Single-residue edits to a minibinder against a FeoA-like domain

Target sequence: MAVTTFEQPAALVRLDELPVHVCAVVRSIATDDEDTQRLKTLGVCTGRRVEIVRTGDPLILKIFGSRLGLAASLASRVHVEICQPGHCALRENEGA

Starting binder sequence: SKLFEELVKLLSEESKRRLKEEVKMFLNVKVESKQDFIEVVLALFGQQLPGMEDEIERMLRKKLENMSEEELEEMVREFMREMREFLEKYKNQ

Computed backbone of the complex, before any changes:
């Protein structure tokens, strides 16, 4: 009756290392208070879904359908979890 | 061409102030393709012109469709120059 628990940690990746078109969820922000406030003001906070549409410096990401430029130095402080295929764009009516 | 200036003409004064912050971030961006240029323009102006993102993208794709790589490089260079002039003009006013 004991089932082997599969303990595979979620793959955390730096935001600035994601390839184009990969969807991910923000998991942590490892930076000082001032940069954390800037990220939150831009909408980058824990639990937020993001997609990279341009790599480099600045990188461009999509949040809530809007494009946002972000300095690579700041993006490198953000760790994300890559969404499973087919579930990256979760909406209320997705039929999943 | 005057792409940056034409898009700026569509903005309110409030939107121009927000654009200033976006332009600062993109001053040294390297544009390596037509698609890359489209993404940069949309990142600069999409939030400032809500509801117009699809129209702007369509216009850009048409304008870029027949450009050679040399013509694209010139357009990008001119666009970046206009960005810098915008910041200087705003700072000195």
């Amino acid at each position: 009756m004991a089932v082997t628990t599969f303990e595979q940690p979620a793959a955390l990746v730096r935001l600035d290392e994601l390839p184009v078109h990969v969807c991910a969820v923000v998991r942590s922000i490892a930076t000082d208070d001032e940069d954390t406030q800037r990220l939150k003001t831009l909408g980058v906070c824990t639990g937020r879904r993001v997609e990279i549409v341009r790599t480099g410096d600045p990188l461009i990401l999509k949040i809530f359908g809007s494009r946002l430029g972000l300095a690579a130095s700041l993006a490198s402080r953000v760790h994300v979890e890559i969404c499973q295929p087919g579930h990256c764009a979760l909406r209320e009516n997705e039929g999943a | 061409s005057k792409l940056f200036e034409e898009l700026v003409k569509l903005l309110s004064e409030e939107s121009k102030r927000r654009l200033k912050e976006e332009v600062k971030m993109f001053l040294n961006v390297k544009v390596e393709s037509k698609q890359d240029f489209i993404e940069v323009v949309l990142a600069l102006f999409g939030q400032q012109l809500p509801g117009m993102e699809d129209e702007i993208e369509r216009m850009l794709r048409k304008k870029l469709e027949n450009m050679s790589e040399e013509e694209l490089e010139e357009m990008v260079r001119e666009f970046m120059r206009e960005m810098r002039e915008f910041l200087e003009k705003y700072k000195n006013q």

The target was a ferrous iron transporter FeoA-like domain-containing protein from Verrucomicrobiota. The site consisted mainly of its strand residues V53, R54, I60 and S66 to L70, together with loop residues P58, G65 and A71 and helical L42. The 93-residue binder approached it through helices 2, 3 and 4 and a loop. All structures and outcomes described here were computed, and none was measured experimentally. Each step edited one binder residue in the incumbent, the best design up to that point, and was judged against it.

Step 1. K24E, in helix 2, was predicted to leave affinity essentially unchanged. Neither lysine nor glutamate touched the target steadily, which probably explains why the charge reversal mattered so little.

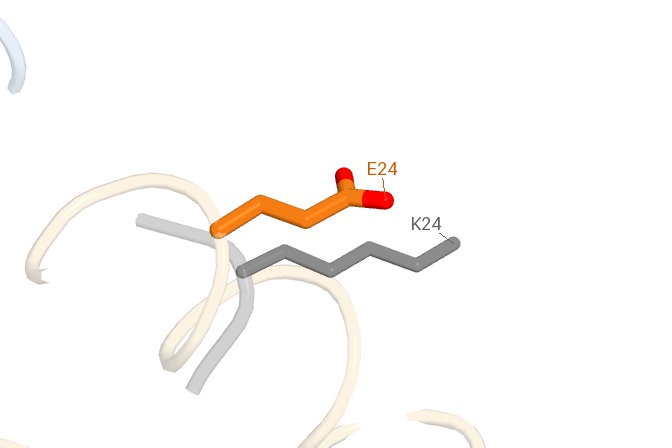
K24E is shown with no target residue near enough to draw; in the close-ups, old side chains are gray, new ones orange and target residues blue. These views use one predicted model apiece and draw its polar contacts as dashes; only those that persist from model to model count as bonds in the text.

Step 2. With M25F, also in helix 2, the design was predicted to bind more weakly. Methionine had rested against the target's P58, G69 and L70, whereas phenylalanine reached only A71. The rigid ring apparently could not settle where the flexible chain had lain.

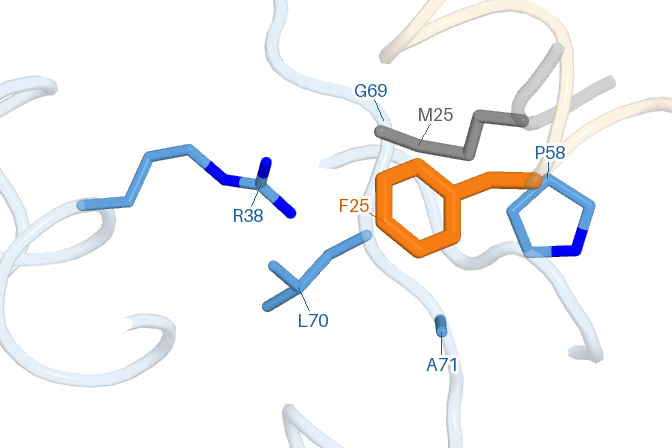
M25F is shown with target residues R38, P58, G69, L70 and A71.

Step 3. E39D, in helix 3, was expected to enhance affinity, and the variant became the incumbent. Aspartate retained glutamate's packing on target V53 and its salt bridge to R67. Elsewhere, binder E53 gained a hydrogen bond to target S66, and binder D36 stopped packing on target R54. The shorter acid may have held the bridge with less flexibility, but the contacts alone did not establish the cause.

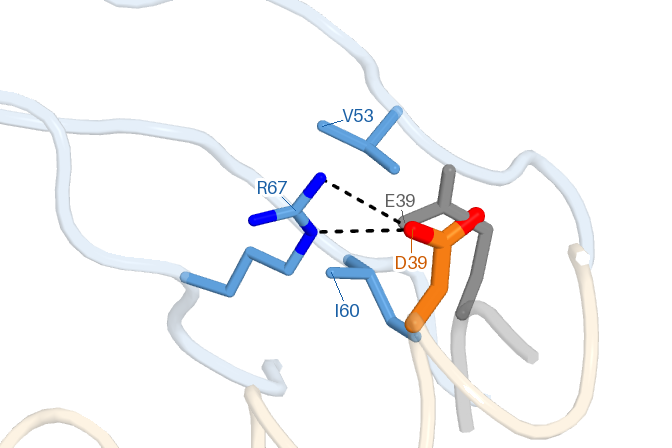
E39D is shown with target residues V53, I60 and R67.

Step 4. A43L, in helix 3, was expected to reduce affinity greatly. Alanine had sat against target I60, but with leucine no reliable binding arrangement emerged. A lack of room for the larger side chain was a plausible cause.

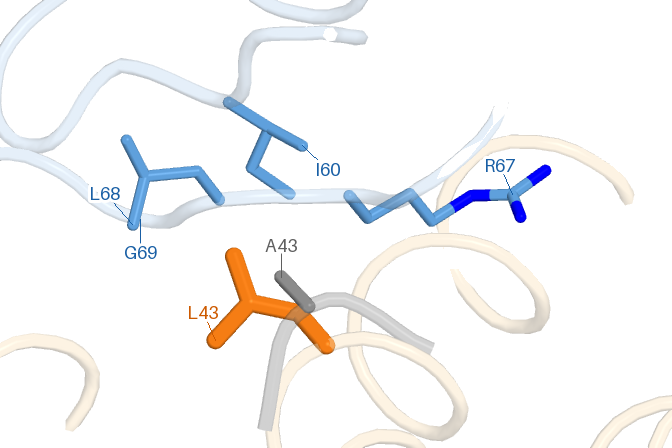
A43L is shown with target residues I60, R67, L68 and G69.

Step 5. The D39P variant was expected to be a much weaker binder. Proline still touched target V53 but could not form the salt bridge to R67. Lacking a backbone amide hydrogen, it may also have distorted helix 3, so the loss could not be assigned to charge alone.

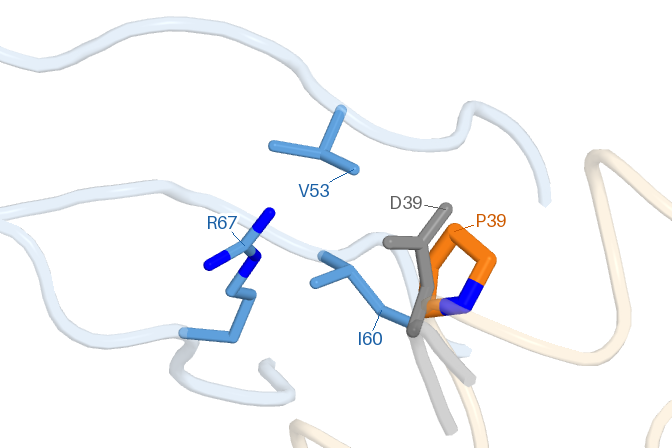
D39P is shown with target residues V53, I60 and R67.

Step 6. After F26V, in helix 2, the design was predicted to bind far more weakly. The phenylalanine ring had covered the target's P58, I60 and G69, and without it the binder could not be placed with confidence. Valine was presumably too short to span this nonpolar patch.

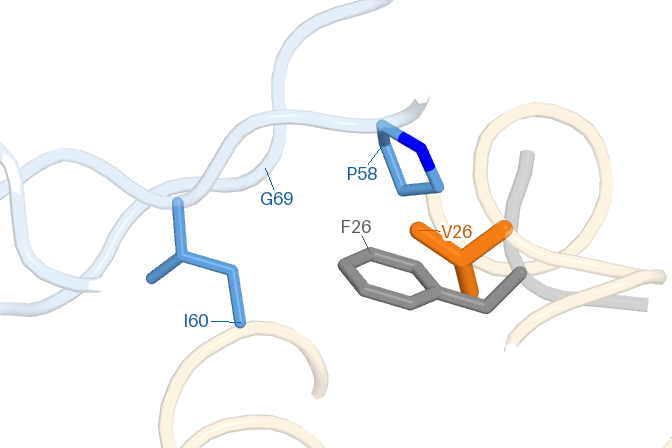
The F26V variant is laid onto the earlier design's pose, with target residues P58, I60 and G69.

Step 7. E22D, in helix 2, made no appreciable difference to predicted affinity and was not kept. Glutamate had only grazed target G69, and aspartate made no lasting contact. Binder A43 and Q47 gained packing on target L68, without evident benefit.

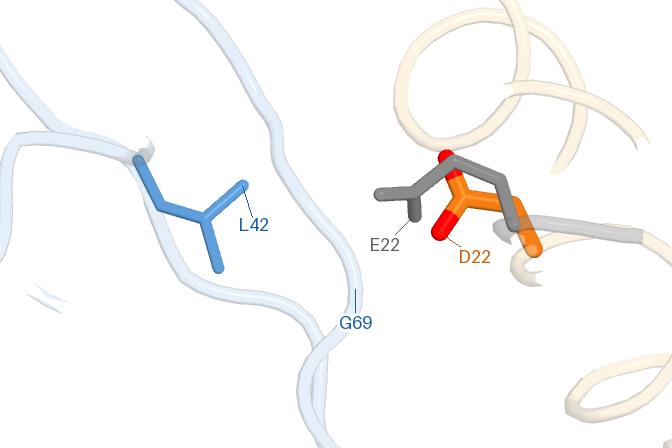
E22D is shown with target residues L42 and G69.

Step 8. M25H was expected to reduce affinity sharply. In the incumbent, methionine lay across the target's P58, G69, L70 and A71. Histidine gave up this packing and hydrogen-bonded to target R38, which also formed a salt bridge with binder E22. The new polar contacts seemed a poor exchange for the nonpolar ones.

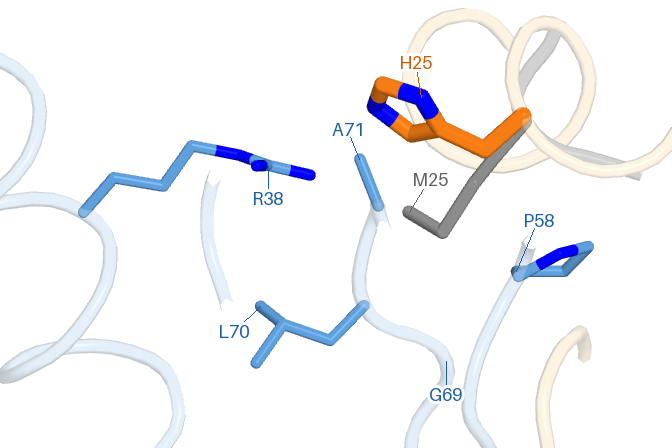
M25H is shown with target residues R38, P58, G69, L70 and A71.

Step 9. M25N was expected to give a weaker binder. Asparagine merely brushed the target's D57, P58 and A71, suggesting that its short, polar side chain could not replace methionine's packing.

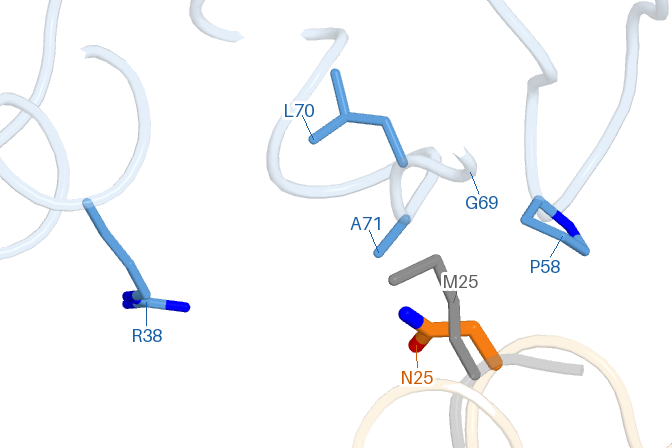
M25N is shown with target residues R38, P58, G69, L70 and A71.

Step 10. The M25E variant was predicted to bind more weakly. Glutamate formed a salt bridge with target R38 but left the surface that methionine had covered. An ion pair, which must compete with water, apparently could not repay that loss.

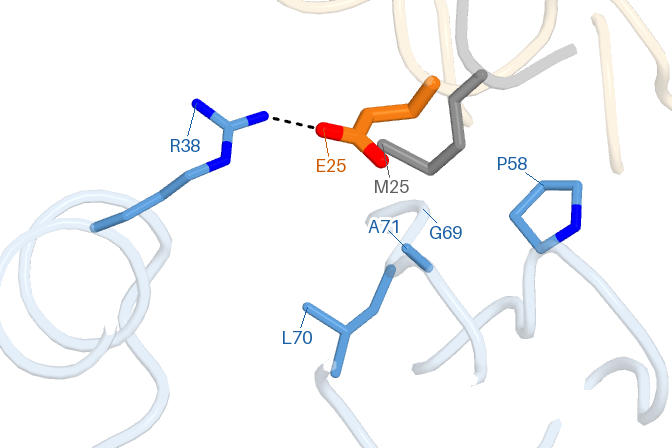
M25E is shown with target residues R38, P58, G69, L70 and A71.

Step 11. With G46S, in helix 3, the design was predicted to bind more tightly, and it became the incumbent, carrying E39D as well. Glycine had made no stable contact, whereas serine hydrogen-bonded to the backbone of target R67. Binder Q47 gained packing on target L68, while binder E53 lost its hydrogen bond to S66. The small hydroxyl probably suited the accessible strand backbone, and replacing glycine may also have steadied the helix.

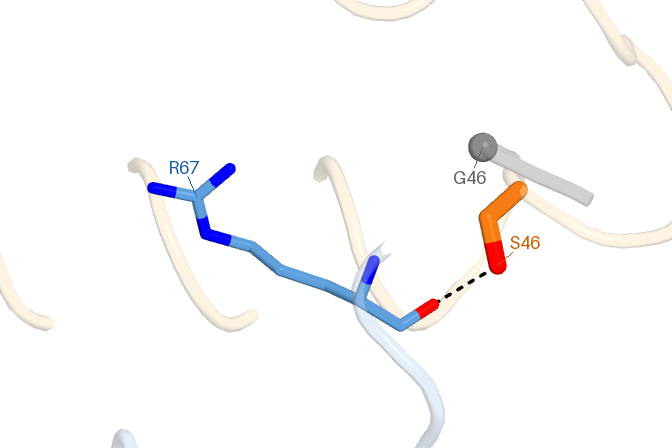
G46S is shown with target residue R67.

Step 12. E53H, in helix 4, was expected to reduce affinity. Glutamate had packed on target S66 and engaged R67 through both a salt bridge and a hydrogen bond to its backbone. Histidine stayed against S66 but bonded to the backbone of target G65 instead. Binder A43 and S46 also lost their contacts with R67, so the disturbance seemed to spread beyond the edited position.

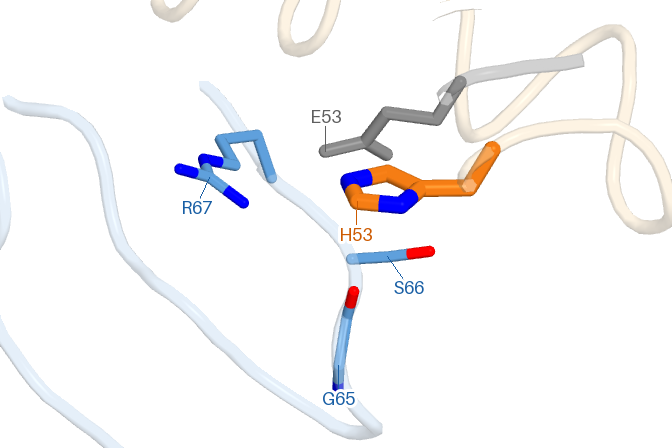
E53H is shown with target residues G65, S66 and R67.

Step 13. The E53S variant was expected to be a weaker binder. Short and uncharged, serine retained none of glutamate's contacts with target S66 and R67. Together with the histidine result, this suggested that the position needed an acid able to reach R67.

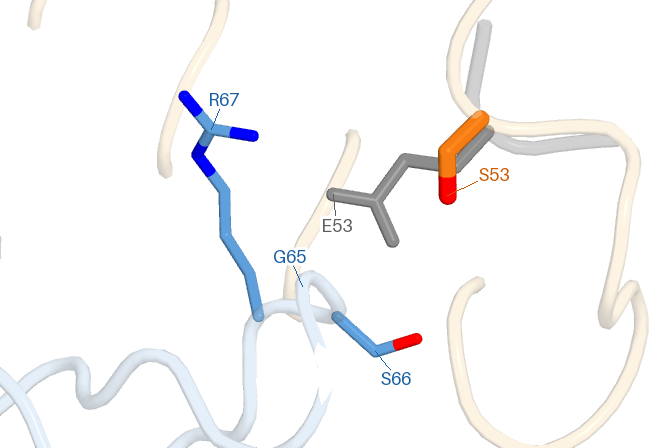
E53S is shown with target residues G65, S66 and R67.

Step 14. Predicted affinity hardly moved with Q35E, in helix 3, and the incumbent stood. Glutamine had only just touched target R67, and glutamate formed no steady contact despite its complementary charge. Binder R61 came near R67, a potentially repulsive pairing that carried no clear net cost.

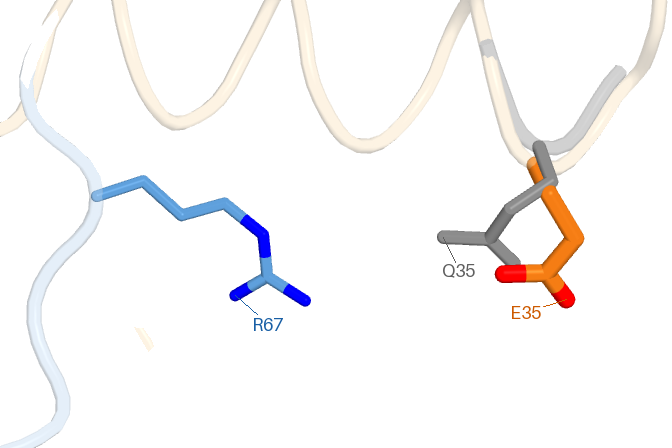
Q35E is shown with target residue R67.

Step 15. M75R, in helix 5, was expected to be neutral for affinity and was not adopted. Neither side chain engaged the target, consistent with a position outside the interface.

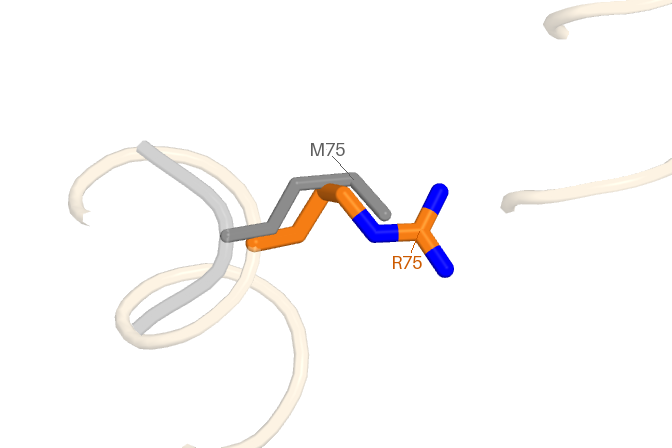
M75R is shown with no target residue near enough to draw.

Step 16. The M25T variant was predicted to bind about as tightly as the incumbent, which was retained. Threonine preserved the packing on target P58 and L70, though not on G69, and binder A43 gained contact with target L68. Threonine is small and polar, but its methyl group may have supplied the fit that the other replacements lacked.

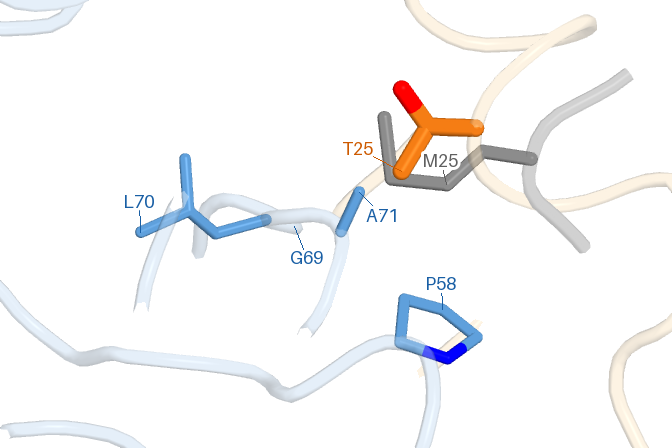
M25T is shown with target residues P58, G69, L70 and A71.

Step 17. A43L, now made in the presence of S46, was expected to give a far weaker binder. Leucine kept alanine's packing on target I60 and R67 and added L68. However, binder D39 lost its salt bridge to R67, S46 its hydrogen bond to that residue's backbone, and Q47 its packing on L68. The extra bulk probably pushed helix 3 away from the strand.

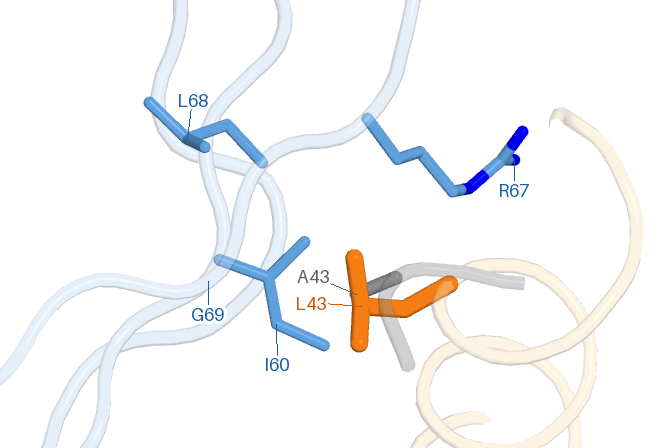
A43L is shown with target residues I60, R67, L68 and G69.

The best design overall was that of step 11, which combined E39D and G46S. It was predicted to bind far more tightly than the starting design, and its interface was modelled with confidence.

Final binder sequence: SKLFEELVKLLSEESKRRLKEEVKMFLNVKVESKQDFIDVVLALFSQQLPGMEDEIERMLRKKLENMSEEELEEMVREFMREMREFLEKYKNQ

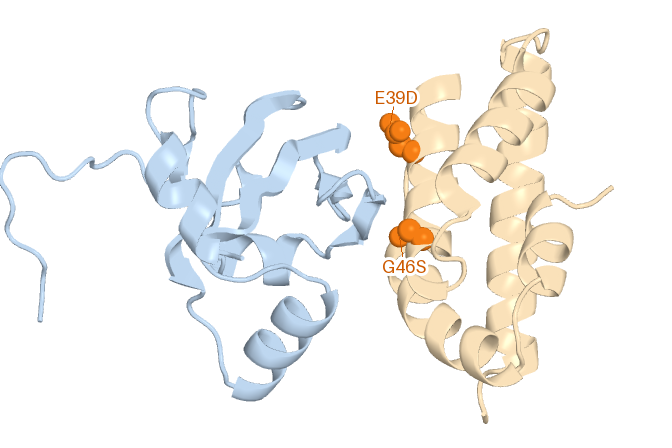
The final complex is shown with the target in pale blue, the binder in pale orange and the side chains changed by E39D and G46S as orange spheres.

The predictions favored a binder that covered the target's nonpolar patch at P58, I60, G69 and L70 while surrounding its R67 with polar partners. On the patch, they favored a large ring at binder position 26 and a side chain at 25 able to lie against P58 and L70, either methionine or threonine. Around R67, they favored aspartate at binder position 39, glutamate at 53, serine at 46 to bond to the backbone, and a small alanine at 43 to let helix 3 sit close.

The final model also placed binder V29 against target P58, the K30 backbone and D36 against R54, L42 and E57 against R67, and Q47 against L68, although no edit tested these positions. The edits at binder positions 22, 24, 35 and 75 mattered little. The changes to avoid, according to the predictions, were adding bulk at 43, shrinking the ring at 26, removing the acid at 39 or 53, and giving up the packing at 25, even for a polar contact with target R38.